Client: The target is a response regulatory domain-containing protein from Flammeovirga, and the binder is a nanobody.

Target sequence: MMKDLKKVMLIDDEEMSIFINKLILNKMEDINKDIIVFNEAKSALFYLMNIDNEENIPDLILLDINMPDMNGWEFTEIYEAIQFKFKQPQLAILTTSLNPKDKQKAENLTVVDFFVNKPLSKEKVNSLLNVVRS

Starting nanobody: QVQLVESGGGSVQAGGSLRLSCAASGVTVSIVMMGWFRQAPGKQREFVAAILSSGGKTYYADSVKGRFTITRDNAKNTMYLQMDSLKPEDTAVYYCNAVVRDPDGRAYMYWGQGTQVTVSS

The two are predicted to dock like this:
Amino acid sequence: MMKDLKKVMLIDDEEMSIFINKLILNKMEDINKDIIVFNEAKSALFYLMNIDNEENIPDLILLDINMPDMNGWEFTEIYEAIQFKFKQPQLAILTTSLNPKDKQKAENLTVVDFFVNKPLSKEKVNSLLNVVRS
Amino acid sequence: QVQLVESGGGSVQAGGSLRLSCAASGVTVSIVMMGWFRQAPGKQREFVAAILSSGGKTYYADSVKGRFTITRDNAKNTMYLQMDSLKPEDTAVYYCNAVVRDPDGRAYMYWGQGTQVTVSS
């Protein structure tokens, strides 16, 4: 039996961005529609640090880099230290930035599996899903 | 090798204060973050406060903001949580937490054994 993507975490402080990304994700056949949303990076981080069972571990984390208070770069530094017992989530940085320095910075972070420009599209999500499902 | 030791827990009446300490030993490269979580009986462990080594930026749970203050002594790898205006709802085991970078460049997460805080009405 092929394993479907069960849980996606979306971390983004902009309401319209959250709405659009959820809409795209919900159209995908391979997502079981368990999408967890955090509008603050720190809230998502401390949720992840406290996971005690496999069902709550996301398969994919979509992280916006530009957020107030704790930004996505600060998030990734602490996230690197989280030890997930059963599986490791894949981490995608999702951003509107065209700054080449942001892409290079993400490429230097071993915990970042993908760097994806907003807006999401069905094609971009399919590319992420094909890697995550492997 | 990295060990975190909490101290300063105890019993206090509502409105009182306590100061928790967490000393990190065995750190060979650097501490990225130190923080506190707490767990009351029958509840999930919850975030209380954290301090990042870079820039000293602090974060607090909404339930403790304005009453608790996290600080760090960089020279001693020791973190403190000043807890003022304590409430019965603050009763819990408080766990020290640290993210520590090792020589391979990867960060690892460590937890203390916990210290009991009891606030009676």

How does it sit?

Consultant: The structures and binding effects here are all model predictions, with no experiment behind them. Numbering is sequential along each chain, not an antibody scheme.

The nanobody's M33, F37, F47, V99 and M109 cover a nonpolar target patch of F46, M49, I78 and A81. Beside it, binder K57 forms a salt bridge with target E74, and binder R101 pairs with target E77 and E80.

Client: The first trial makes K to R at position 57, Y to W at 59 and R to N at 106. What happens?

Consultant: Predicted binding is weaker. Arginine keeps lysine's bonds, but tryptophan lacks the hydroxyl that bonded to target E74, and its packing shifts from target D69 toward K42. Binder residue 106 loses a marginal contact.

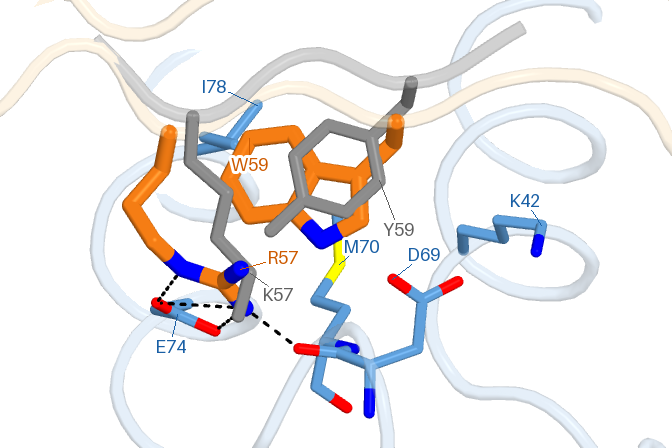
Y to W at 59 and K to R at 57, old side chains gray and new orange, with target K42, D69 and E74 in blue. Each close-up shows one of several predicted models, with close polar atoms joined by dashes; the text counts only contacts that most of the models share.

Client: And M to V at position 33, K to R at 57 and R to Y at 106?

Consultant: Predicted affinity falls sharply, and no reliable pose emerges. Binder M33 rested on target I78, which the shorter valine may not reach.

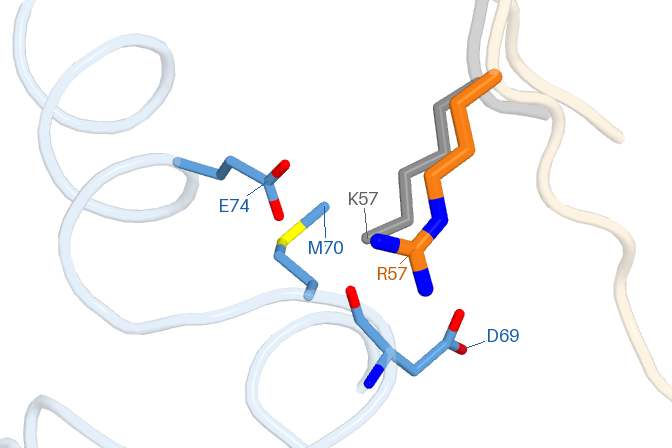
K to R at 57, overlaid on the earlier pose, near target D69 and E74.

Client: What about K to N at position 57 with V to A at 99?

Consultant: It is far inferior by the score, with uncertain placement. Asparagine lacks the charge that paired with target E74, and alanine probably covers target A81 less well.

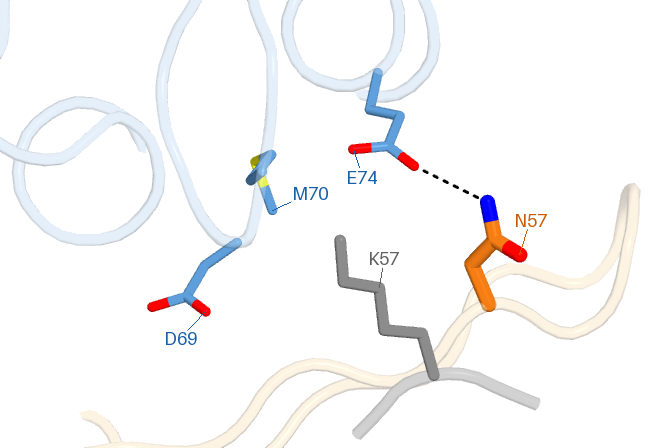
K to N at 57, beside target D69 and E74.

Client: K to P at position 57, Y to D at 59 and A to P at 107?

Consultant: Predicted affinity decreases. Binder P57 loses the bonds to target D69 and E74, while D59 brings a negative charge near target E40. Binder P107 trades a backbone hydrogen bond for packing against target E80 and A81. Their effects cannot be separated.

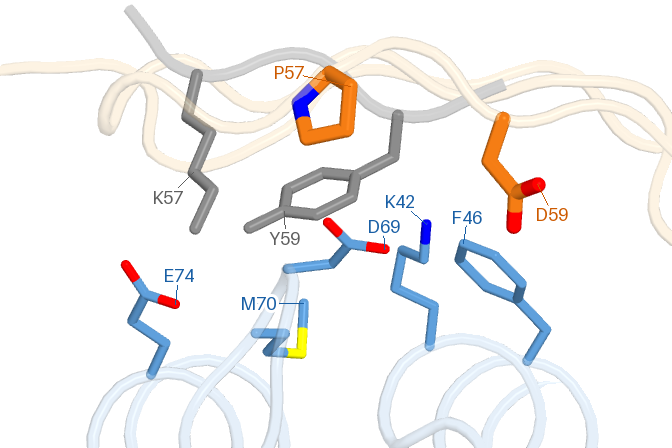
Y to D at 59 and K to P at 57, near target K42, D69 and E74.

Client: How about R to S at position 106 and A to Y at 107?

Consultant: Predicted binding is much weaker, without a dependable pose. The backbone of binder A107 bonded to target E80, and a ring may not fit so close in.

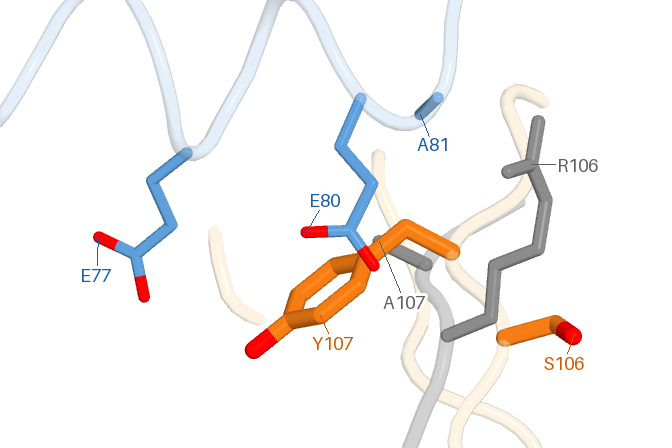
A to Y at 107 and R to S at 106, overlaid near target E80 and A81.

Client: K to F at position 57 with N to K at 97?

Consultant: Predicted affinity falls steeply, and the docking is unresolved. Phenylalanine cannot form the salt bridge to target E74, and the new lysine may put charge beside nonpolar target M49, which asparagine only grazed.

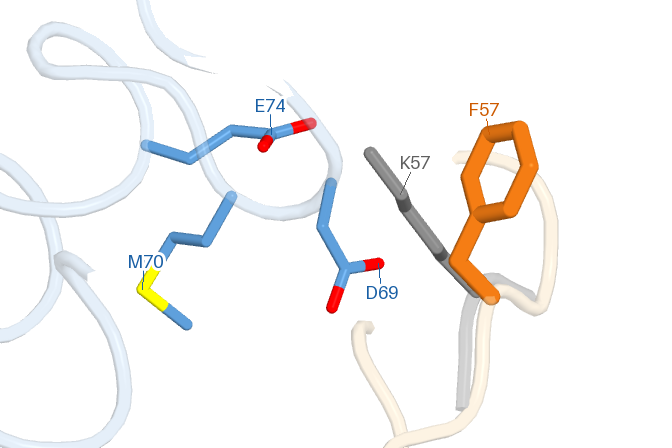
K to F at 57, overlaid near target D69 and E74.

Client: M to P at position 33, A to S at 107 and M to R at 109?

Consultant: This trial is far inferior by the score and yields no trustworthy structure. The two methionines covered target I78, M49 and A81, a surface probably ill suited to rigid proline and charged arginine.

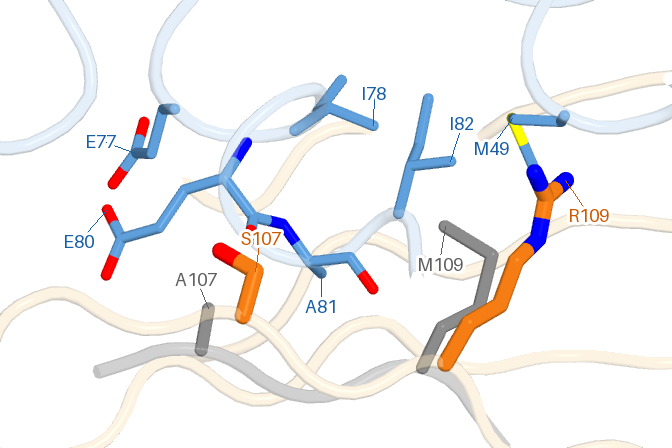
M to R at 109 and A to S at 107, overlaid near target M49, E80 and A81.

Client: What of G to R at position 105, R to L at 106 and A to V at 107?

Consultant: Predicted affinity decreases greatly, leaving no credible pose. This CDR3 stretch ran past target E80, and replacing its flexible glycine and small alanine may distort it.

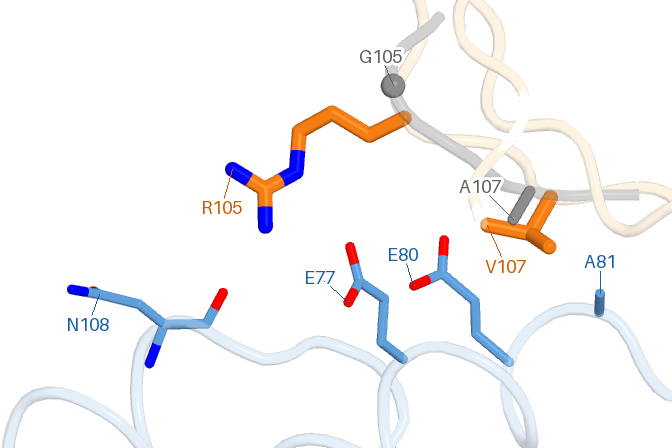
A to V at 107 and G to R at 105, overlaid near target E80 and A81.

Client: K to R at position 57, Y to I at 59 and R to L at 101?

Consultant: Predicted binding is far weaker. The new contacts are uncertain, but leucine cannot form salt bridges with target E77 and E80, nor can isoleucine replace tyrosine's hydrogen bond to target E74.

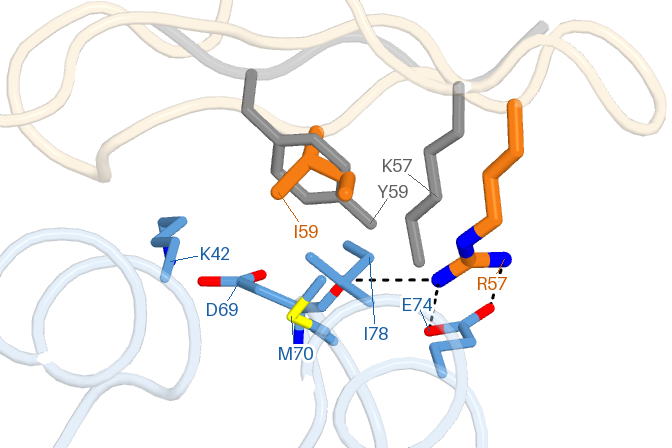
Y to I at 59 and K to R at 57, near target D69, M70 and E74.

Client: V to I at position 32 with Y to H at 108?

Consultant: Predicted affinity rises, and this becomes the working design. Isoleucine still leans on target E77, and histidine remains peripheral. Binder M33 and A50 gain contact with target F46, suggesting closer seating, though neither substitution can take sole credit.

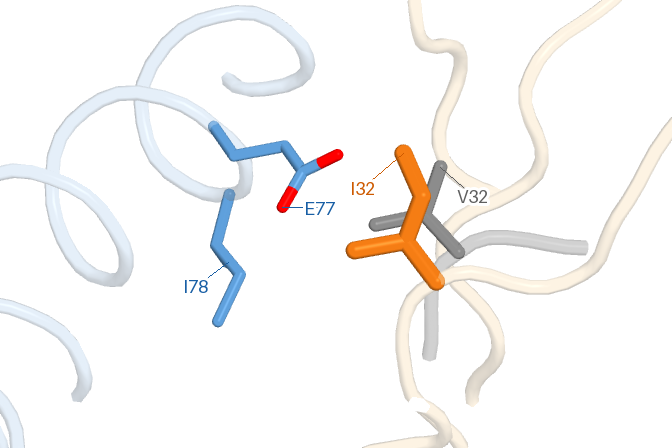
V to I at 32, beside target E77 and I78.

Client: From there, I to P at position 32 and A to V at 50?

Consultant: That is far inferior by the score to the working design. Proline loses contact with target E77, and both valine and binder M33 come away from target F46. New contacts elsewhere apparently fail to compensate.

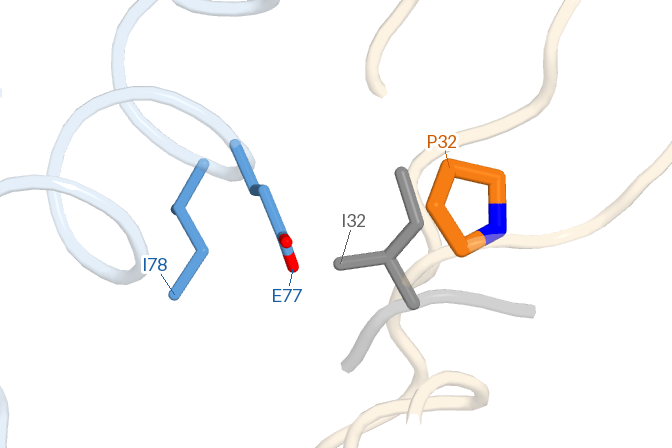
I to P at 32, beside target E77 and I78.

Client: K to I at position 57 and Y to K at 59?

Consultant: Predicted affinity falls a long way, with no settled pose. Moving the lysine probably sacrifices both its pairing with target E74 and the ring's packing against target K42, D69 and M70.

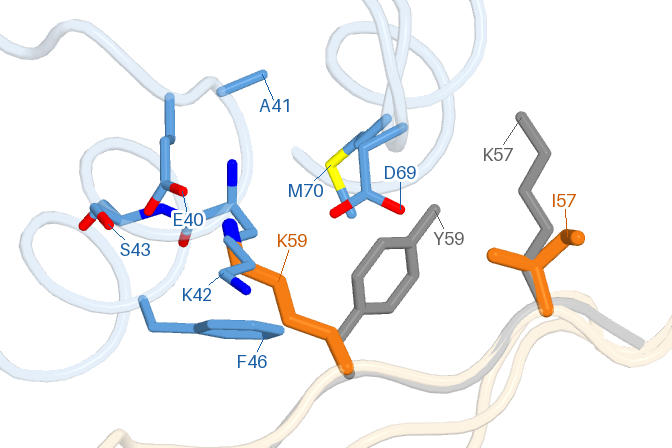
Y to K at 59 and K to I at 57, overlaid near target K42, D69 and M70.

Client: L to S at position 52, Y to E at 59 and A to L at 107?

Consultant: Predicted binding is much weaker, and the placement is doubtful. Serine offers less surface to target E74, glutamate may repel target D69, and leucine may crowd target E80.

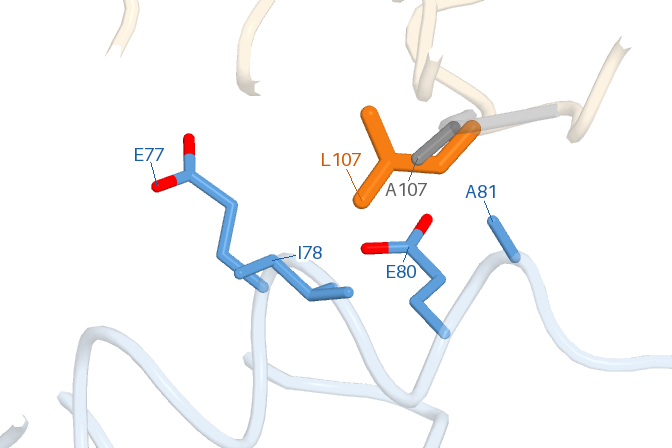
A to L at 107, overlaid near target E80 and A81.

Client: How does L to W at position 52 with G to N at 105 fare?

Consultant: Predicted affinity decreases sharply. Leucine lay against target E74, whereas tryptophan meets target M70 and I78, and binder F37 leaves target N50. Asparagine, like glycine, only skims target E80. These modest shifts do not explain so large a loss.

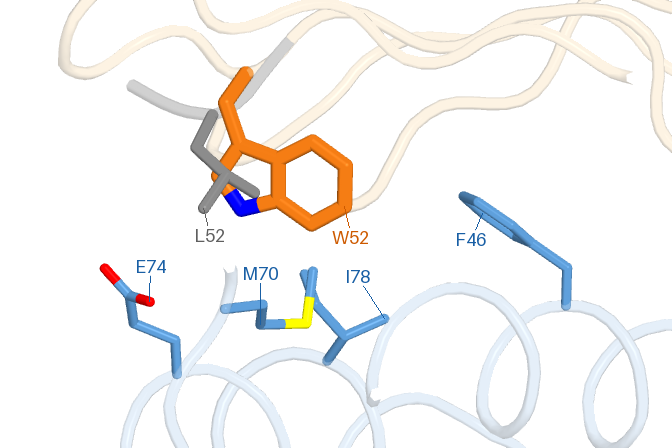
L to W at 52, among target M70, E74 and I78.

Client: Y to H at position 59, R to D at 101 and A to V at 107?

Consultant: By the score it is far inferior, with no reliable docking. Aspartate would face target E77 and E80 with like charge, a plausible cause, though the smaller ring and branched valine may also disturb packing.

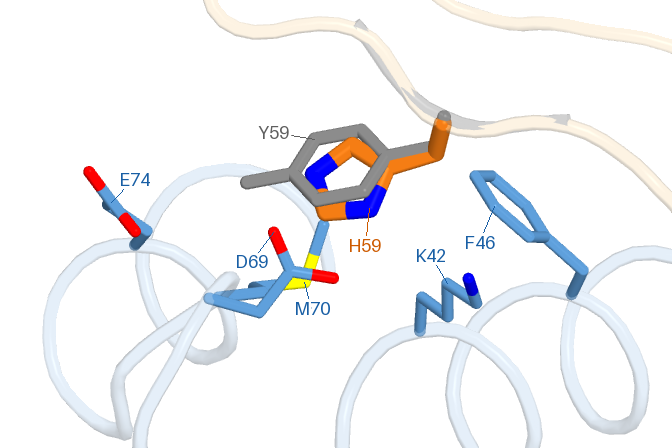
Y to H at 59, overlaid near target K42, D69 and M70.

Client: G to D at position 56, T to I at 58 and A to P at 107?

Consultant: Predicted binding is stronger, so all three join the working design. Binder residues 56 and 58 make no lasting target contact before or after. Proline rests on target E80 without alanine's backbone hydrogen bond, and binder R101 loses its bridge to that glutamate. In exchange, binder Q44 and R45 bond to the target backbone at N50 and M49, and binder Y59 reaches target F46. The gain may come from this reseating.

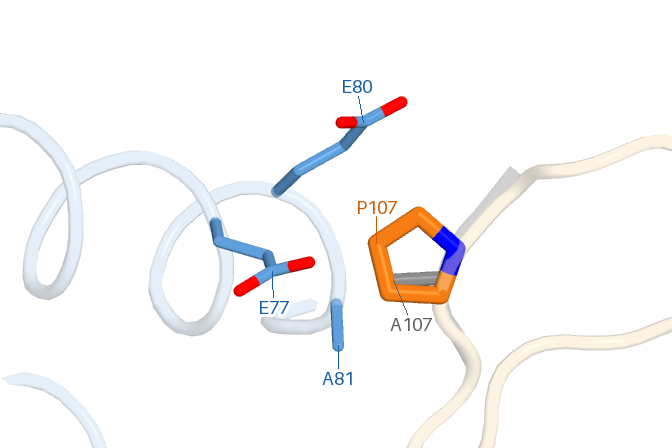
A to P at 107, beside target E77, E80 and A81.

Client: Then I to V at position 32, V to I at 99 and P to S at 107?

Consultant: Predicted affinity falls substantially. Valine still touches target E77, isoleucine adds target I78, and serine hydrogen bonds to target E80. Yet the contacts just gained by binder Q44, R45 and Y59 vanish, suggesting that overall seating outweighs extra local bonds.

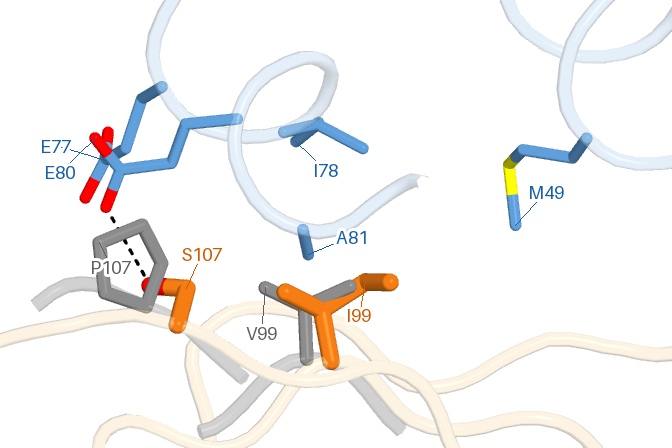
P to S at 107 and V to I at 99, near target I78, E80 and A81.

Client: K to N at position 57 with Y to L at 59?

Consultant: Predicted binding is weaker. Asparagine keeps the bond to the backbone of target D69 but loses the salt bridge to E74. Leucine retains target K42 and F46 while giving up D69 and M70.

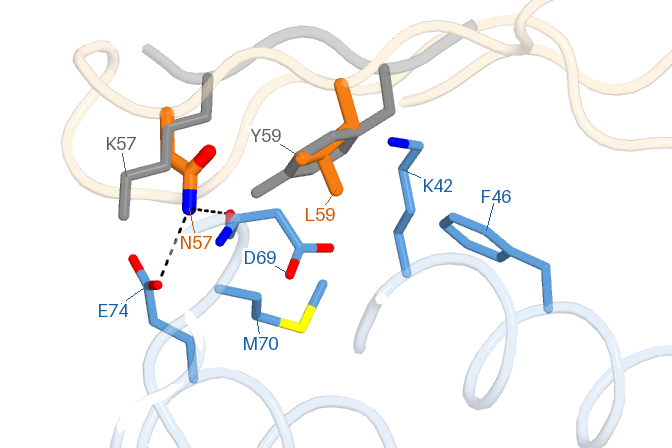
Y to L at 59 and K to N at 57, near target K42, F46, D69 and E74.

Client: Which design comes out best?

Consultant: The one carrying V to I at position 32, G to D at 56, T to I at 58, A to P at 107 and Y to H at 108. It is far superior to the start by the score, and its interface is confidently predicted.

Final sequence: QVQLVESGGGSVQAGGSLRLSCAASGVTVSIIMMGWFRQAPGKQREFVAAILSSGDKIYYADSVKGRFTITRDNAKNTMYLQMDSLKPEDTAVYYCNAVVRDPDGRPHMYWGQGTQVTVSS

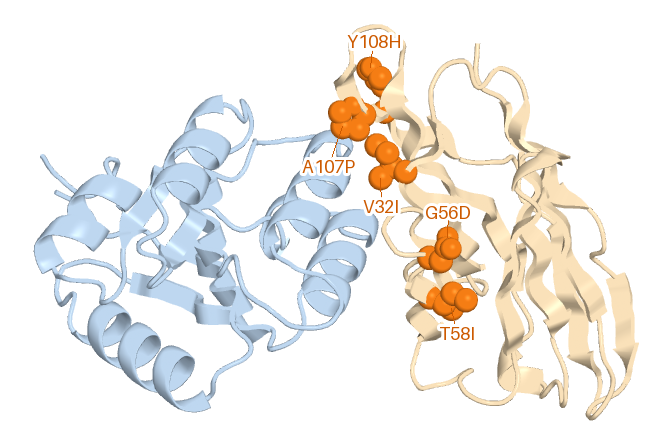
The whole final complex, target pale blue and binder pale orange, with side chains that differ from the start as orange spheres.

Client: So what does this target want from a binder?

Consultant: The predictions favor nonpolar cover over target F46, M49, I78 and A81, supplied by binder M33, F37, F47, A50, L52, V99 and M109. Framework Q44 and R45 add hydrogen bonds around target N50.

Along the acidic edge, they favor positive side chains: binder K57 facing target E74, R101 facing E77, and R106, which in the final design pairs with E80. They also prefer the binder's tyrosine at 59, spanning target K42, F46, D69 and M70, with isoleucine at 32 and a compact proline or alanine at 107.

They disfavor variants that remove those charges, replace the tyrosine, put proline at binder position 32 or 33, or place large side chains at 52 or 107. Every trial combines substitutions, so each preference is an inference, and context matters: proline at 107 appears in both a losing and a winning design.